A stretch of exposed loop beside a helical surface poses a mixed chemical problem. A binder has to replace the water around the loop's peptide groups, cover nonpolar side chains and accommodate a charged lysine, all within a small area. That was the site presented to an antibody Fv by ClpS, the ATP-dependent Clp protease adapter protein, from Actinomycetota.

Target sequence: MASVKPLRRSSTKSDVASETTVVTQRPWHVVVWNDPVTPMKVVVVVFKKVFGYSNNKCTQLMLSVHHDGRAVVWSGQRERAESYCVKLQVAGLQSTVEQDS

Starting Fv: VH: EVTLKESGPALVKPTQTLTLTCTFSGFSLSTDSGHAGWIRQPPGKALEWLANIFWNDIKFYNPSLKNRLTISKDTSKNQVVLTMTNMDPVDTATYYCARDRMRFFDVWGQGTMVTVSS VL: DIQMTQSPSSLSASVGDRVTITCLASEDIVRVVAWYQQKPGKAPKLLIYAADKLQSGVPSRFSGSGSGTDYTLTISSLQPEDFATYYCQQADSLPLTFGGGTKVEIK

Co-folded model of the target and the binder:
Amino acid sequence: MASVKPLRRSSTKSDVASETTVVTQRPWHVVVWNDPVTPMKVVVVVFKKVFGYSNNKCTQLMLSVHHDGRAVVWSGQRERAESYCVKLQVAGLQSTVEQDS
Amino acid sequence: EVTLKESGPALVKPTQTLTLTCTFSGFSLSTDSGHAGWIRQPPGKALEWLANIFWNDIKFYNPSLKNRLTISKDTSKNQVVLTMTNMDPVDTATYYCARDRMRFFDVWGQGTMVTVSS
Amino acid sequence: DIQMTQSPSSLSASVGDRVTITCLASEDIVRVVAWYQQKPGKAPKLLIYAADKLQSGVPSRFSGSGSGTDYTLTISSLQPEDFATYYCQQADSLPLTFGGGTKVEIK
């Protein structure tokens, strides 16, 4: 009978508030990959439409995609990351979602 | 250090097919950054892009050359091969292979001069 | 296809001079431009990429600037070894295209 405390997780809402912190401690990243076909100016327009970032930020992200082969273009909760990834894919960009290990 | 060396014939007759080989040293074409391209330069004239090949074998060609070009790679030999059909005297140029980094060319071979004449 | 109009086609300058070379793209290339140096009988050498980023090993007297359709390569203090032809190249869209070149002669 060494460790007898069963860990009960179906506890109250106040206990569950910690679950949000535990489950989402590491953000999900929306990544855009460079592709050899899409004009870089199209990438800038898509970033502006999807994220509403400034022209300068969209250009900096596009340059990172072009130079580094990829860039993290948004980070946050999983559901929103997946939604942004779909929007980027519909716009014709190569996009994935990943989380840090 | 990364080096590239072009090899192939110096003289080709009109209508013949040109085959050029680029051999990489100090860098592996099998890595996920193993991209390469071919650029030519007629004597005294500007540079003209011909084709690129990516690590995952995706290929792109200058459309002005109307399917005359084929690019391939042999990662076991660390080589990229360019084939250009139906050569004409206007195709006389120095042909360069180069390492592609995000559509820029950061390392070039020394080039090989190809003359097309009868 | 994006045309790159480079000017001047040639220039002569003295050691120590500031030299400016321009490229005009036929449409916006969102700073996706490189500059190359080519000495006679040699392959081109990458100097500047992404409009203003200096390639490793390139002297700091070389710089790039510009946006939209207008781009510039500057040599702040011309050296004897800078005698060469310079080319711009856009990488926004395929086909990749080069400017016509600027030949720099040292007096």

All structures and binding outcomes here were computed, and none was measured. Antibody residues carry the prefix H: or L: for the heavy or light chain and are numbered sequentially along each chain; residues without a prefix belong to ClpS.

In the starting model, the heavy chain met the target loop around Pro36 and the helix bearing His66 and His67. The light chain lay mainly over Met40 and Lys41, where the loop runs into a helix. Each mutant was made from the incumbent, the best design up to that point, and compared with it.

## Mutant 1: L:D92V

Swapping L:Asp92 in CDR-L3 for valine lowered predicted affinity. The aspartate had rested against Pro39, Met40 and Lys41, hydrogen-bonded to the backbone of Met40 and Lys41, and formed a salt bridge with the lysine. Its own main chain also bonded to that of Met40.

A carboxylate suits the start of a helix, where backbone NH groups lack partners, and valine offers neither charge nor a side-chain acceptor. That probably explained the loss, although the mutant could not be placed reliably on the target.

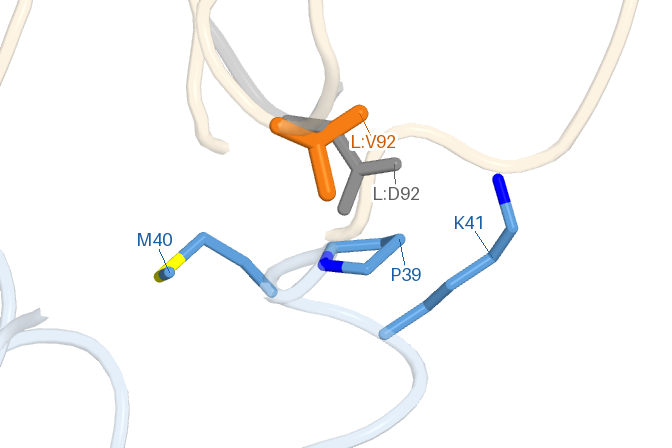
L:D92V overlaid on the incumbent's pose near Pro39, Met40 and Lys41, with the old side chain in gray, the new one in orange and target residues in blue. Dashes in these pictures mark polar contacts in a single prediction; some don't hold up in repeat predictions, and the text doesn't count them.

## Mutant 2: H:R103Y

With tyrosine in place of H:Arg103 in CDR-H3, the Fv was predicted to bind more weakly. The arginine had hydrogen-bonded to the backbone of Asp35, Pro36 and Thr38 while leaning on Pro36 and His66. A guanidinium group can donate to several carbonyls at once, which a lone hydroxyl cannot. No dependable pose emerged, so the loss of that network remained an inference.

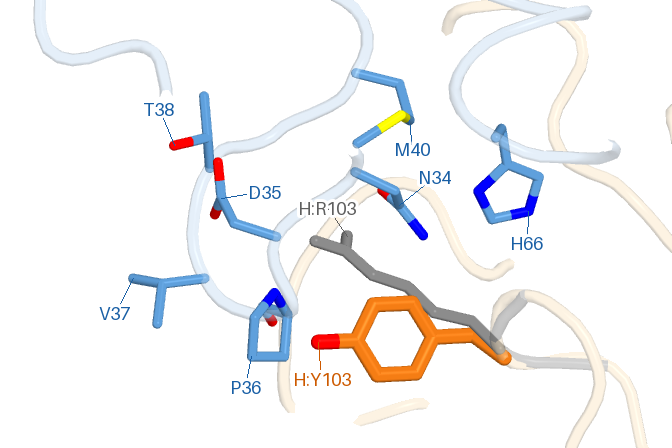
H:R103Y superimposed on the incumbent's pose, with the Asn34 to Thr38 loop, Met40 and His66.

## Mutant 3: L:V30F

Predicted affinity fell when L:Val30 in CDR-L1 became phenylalanine. The valine had sat against Met40, Lys41 and Met62. Aromatic rings often pair well with methionine, but they need room, and this position may have had only enough for a compact side chain. The mutant's placement was too uncertain to confirm a clash.

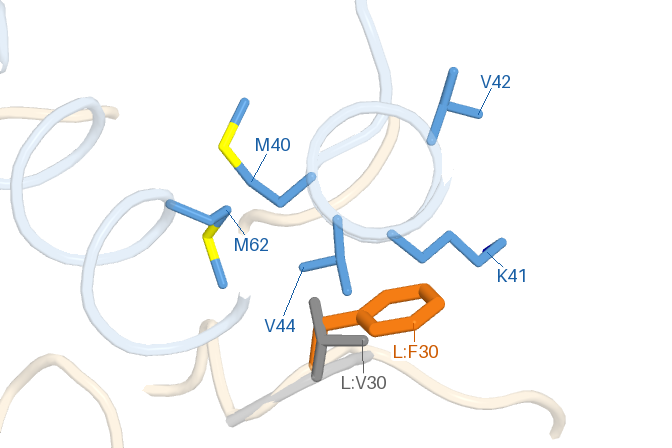
L:V30F laid onto the incumbent's pose among Met40, Lys41, Val42, Val44 and Met62.

## Mutant 4: H:R103H

Histidine at H:103 gave lower predicted affinity than arginine, and no trustworthy model of the complex. An imidazole can donate hydrogen bonds, but histidine is much shorter and mostly uncharged at neutral pH. It presumably could not span the carbonyls of Asp35, Pro36 and Thr38 as the arginine had.

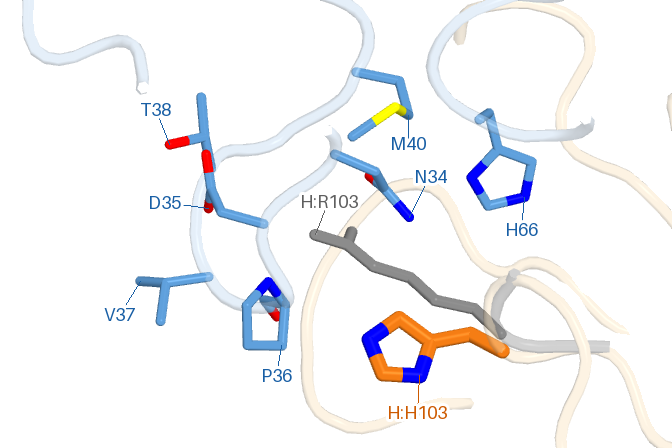
H:R103H overlaid on the incumbent's pose beside Asn34 to Thr38, Met40 and His66.

## Mutant 5: L:V30W

The mutant carrying tryptophan instead of L:Val30 was predicted to bind more weakly. As with phenylalanine, the valine's contacts with Met40, Lys41 and Met62 gave way to an uncertain pose. Together, the two aromatic swaps suggested that added bulk was hard to fit against this helical surface.

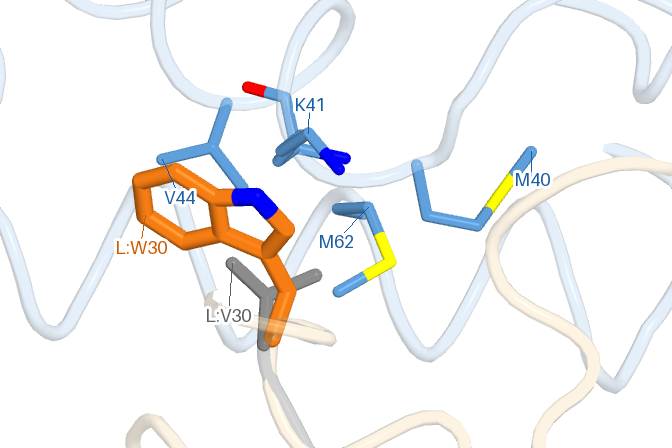
L:V30W placed on the incumbent's pose, with Met40, Lys41, Val44 and Met62.

## Mutant 6: L:D28R

Reversing the charge of L:Asp28 in CDR-L1 with arginine reduced predicted affinity, leaving the starting design as the incumbent. The aspartate had bonded to Lys41 through its main chain, which arginine could in principle also do, so that contact did not explain the result. Repulsion between arginine and Lys41 was one possibility, but there was no reliable pose to check it against.

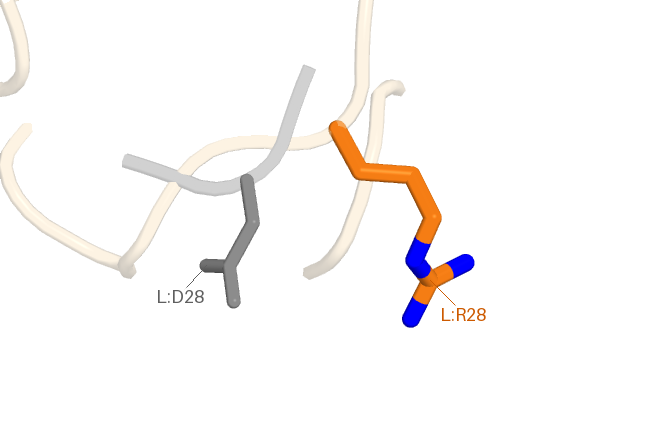
L:D28R in close-up, with no target residue near enough to be drawn.

## Mutant 7: L:L94W

Replacing L:Leu94 in CDR-L3 with tryptophan gave a mutant predicted to bind far more tightly, and it became the incumbent. The leucine had only grazed Pro36, whereas the tryptophan hydrogen-bonded to that residue's backbone. An indole combines a broad surface with an NH donor, a plausible match for a loop with exposed carbonyls.

The interface also shifted elsewhere. H:Ile58 came against Pro36, and both H:Met102 and L:Ala50 reached Leu63. Meanwhile H:Met102 left Asp68 and Gly69, and L:Val30 left Met62. The gain may therefore have reflected a better overall seating as well as the new bond.

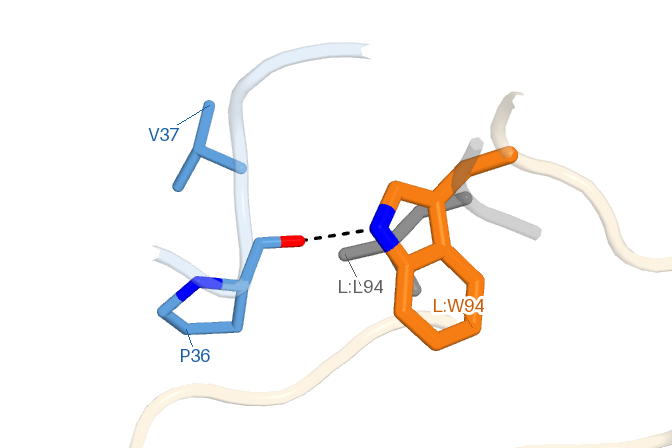
L:L94W beside Pro36 and Val37.

## Mutant 8: H:R103Y

Tyrosine at H:103, now in the design carrying L:Trp94, made predicted affinity far lower. In this incumbent the arginine still bonded to the backbone of Asp35, Pro36 and Thr38, and it lay against Met40. The mutant had no well-defined pose. The tryptophan's hold on the same loop apparently could not stand in for the arginine's.

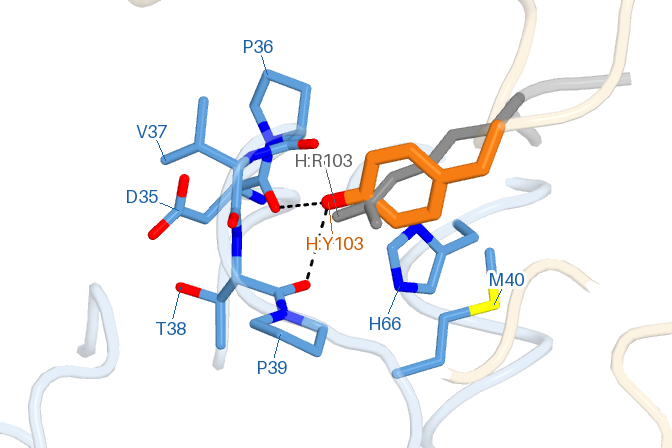
H:R103Y with target residues Asp35 to Met40 and His66.

## Mutant 9: L:D92V

Repeated on the new incumbent, the swap of L:Asp92 for valine was predicted to weaken binding greatly. The aspartate had retained its bonds to the Met40 and Lys41 backbone and its salt bridge to Lys41. Without it, the Fv again lacked a convincing placement, consistent with a need for a polar partner at the start of this helix.

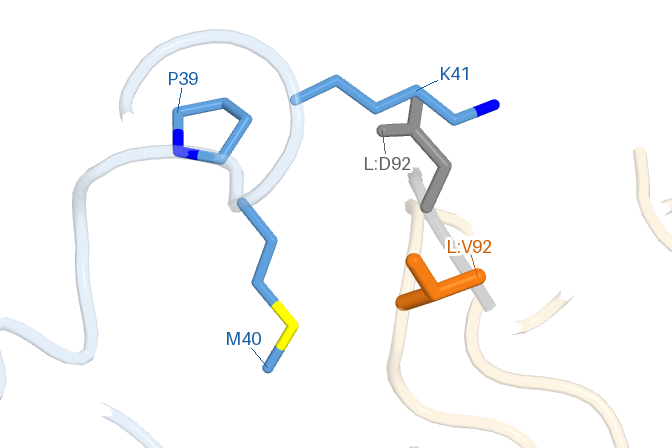
L:D92V next to Pro39, Met40 and Lys41.

## Mutant 10: H:R103M

Exchanging H:Arg103 for methionine sent predicted affinity sharply down. Methionine keeps much of arginine's length and flexibility and might have preserved the contact with Met40, but its side chain cannot donate hydrogen bonds to the loop. Although the complex was not modelled with confidence, the result pointed to the guanidinium as the part that mattered.

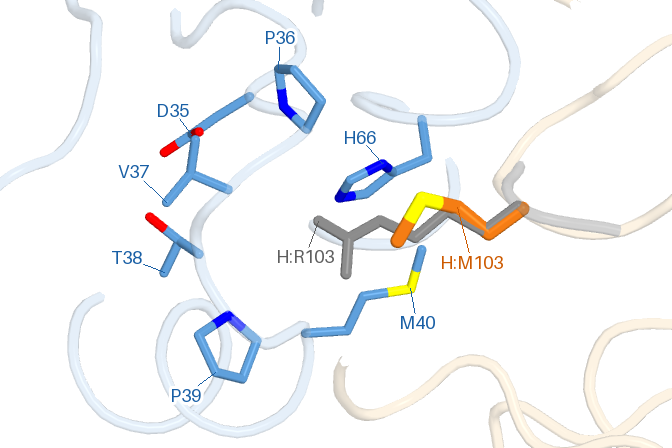
H:R103M superimposed on the incumbent's pose, with Asp35 to Met40 and His66.

## Mutant 11: H:R101F

With phenylalanine replacing H:Arg101 in CDR-H3, the Fv was predicted to bind more tightly, and the swap was carried forward alongside L:L94W. This arginine had made no consistent contact with ClpS, while the phenylalanine settled against His67.

An aromatic ring is a good partner for an imidazole, so the new packing was a likely source of the gain, though removing a positive charge may also have helped. Two arginines in the same CDR thus behaved quite differently, and only the one at H:103 had steady partners on the target.

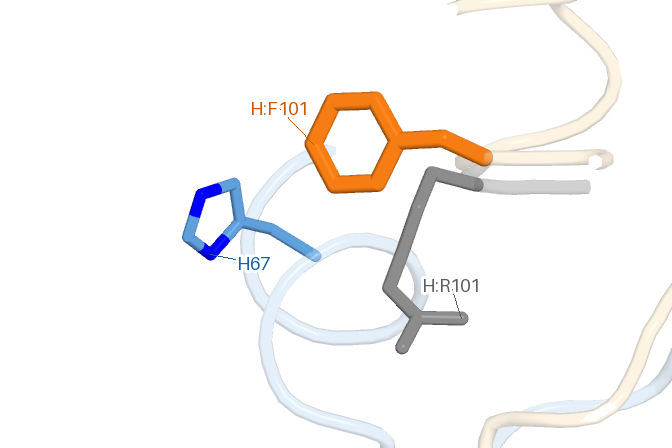
H:R101F shown with His67.

## Mutant 12: L:D28L

Leucine in place of L:Asp28 left predicted affinity far below the incumbent's. The main-chain bond from this position to Lys41 survived, but L:Asp92 lost a hydrogen bond to the backbone of Met40.

That was a small visible change for so large a drop, and the contacts explained it only in part. Since both arginine and leucine fared poorly here, the aspartate may have helped to shape CDR-L1 or to maintain a negative environment around Lys41.

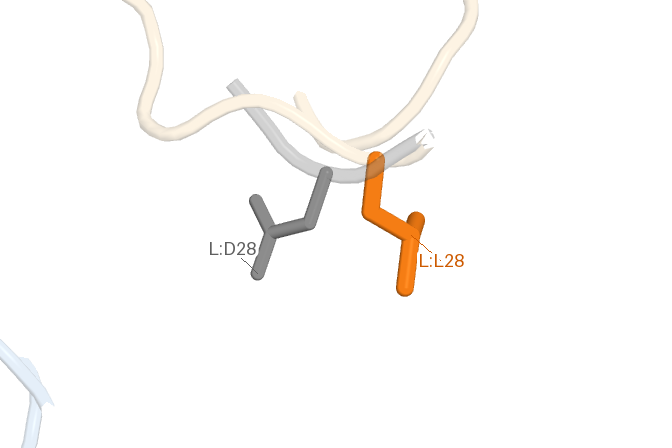
L:D28L, with no target residue within drawing range.

## Mutant 13: L:D92E

Lengthening L:Asp92 to glutamate produced a mutant predicted to bind much more weakly, with no secure pose. The negative charge was conserved, so attraction to Lys41 was evidently not enough. Hydrogen bonds to the Met40 and Lys41 backbone depend closely on distance and angle, and the extra methylene probably carried the carboxylate out of position.

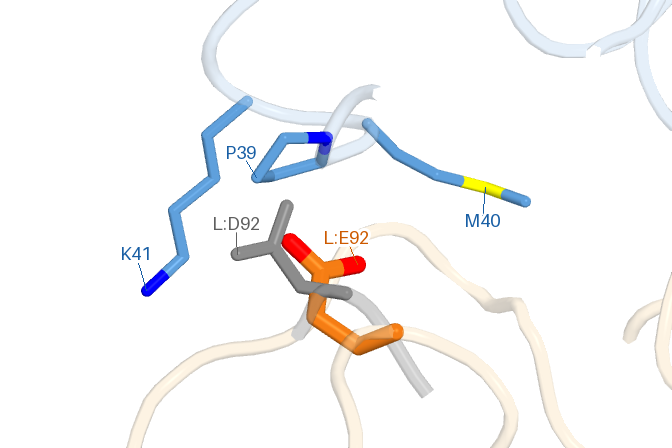
L:D92E alongside Pro39, Met40 and Lys41.

## Mutant 14: H:F60V

Shortening H:Phe60 in CDR-H2 to valine raised predicted affinity, and this mutant took over as the incumbent. The phenylalanine had covered Pro36 and Val37, whereas the valine merely brushed Val37.

The new contacts came from other residues. H:Trp55 met Pro36, and L:Trp94 both packed against Val37 and bonded to its backbone, while H:Arg103 gave up packing against Pro36. Removing the ring seems to have let the target loop settle closer to the tryptophans, so a side chain that touched the target may have been obstructing a better fit.

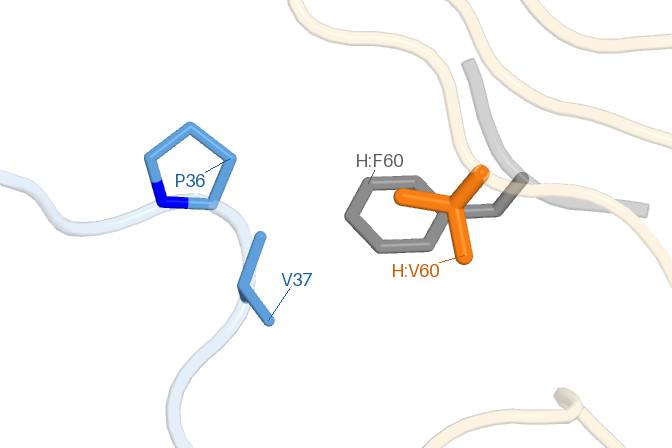
H:F60V near Pro36 and Val37.

## Mutant 15: H:R103V

Predicted affinity was far lower with valine at H:103. In the incumbent, the arginine still held the backbone of Asp35, Pro36 and Thr38 and touched Met40. A short, nonpolar side chain could supply none of those hydrogen bonds, the likeliest reason for the drop. Like every other replacement here, it left the pose unresolved.

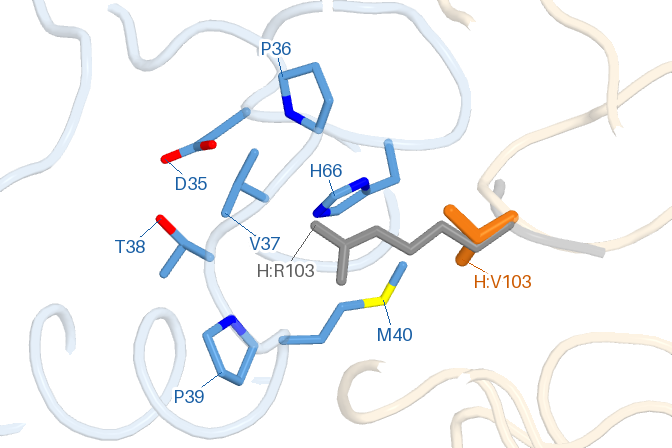
H:R103V laid onto the incumbent's pose, with Asp35 to Met40 and His66.

## The design and its site

The best design of the series was mutant 14, which combined L:L94W, H:R101F and H:F60V. It was predicted to bind far more tightly than the starting Fv, and its interface was modelled with confidence.

Final Fv: VH: EVTLKESGPALVKPTQTLTLTCTFSGFSLSTDSGHAGWIRQPPGKALEWLANIFWNDIKVYNPSLKNRLTISKDTSKNQVVLTMTNMDPVDTATYYCARDFMRFFDVWGQGTMVTVSS VL: DIQMTQSPSSLSASVGDRVTITCLASEDIVRVVAWYQQKPGKAPKLLIYAADKLQSGVPSRFSGSGSGTDYTLTISSLQPEDFATYYCQQADSWPLTFGGGTKVEIK

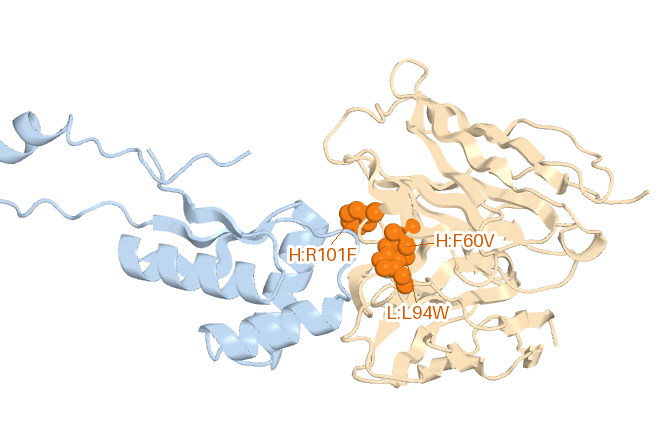
The whole final complex, with ClpS in pale blue, the Fv in pale orange and the side chains that differ from the start as orange spheres.

The predictions favored, above all, side chains that satisfied the target's exposed backbone. That meant arginine at H:103 for Asp35, Pro36 and Thr38, aspartate at L:92 for Met40 and Lys41, and tryptophan at L:94 for Pro36 and Val37. They also favored acidic residues around Lys41, where L:Asp92 and the untested L:Glu27 made salt bridges and L:Asp28 appeared to help indirectly.

Around these polar anchors, the preferred size depended on position. An aromatic ring suited H:101, against His67, while compact valines suited L:30, against Met40 and Lys41, and H:60, beside the loop. H:Phe54, H:Trp55 and H:Ile58 surrounded Pro36, and H:Met102 lay along Leu63, His66 and His67, though none of these antibody residues was varied.

The predictions argued against large aromatics at L:30, against giving up the acid at L:28, and against replacing H:Arg103 or L:Asp92, even by a swap as conservative as aspartate to glutamate.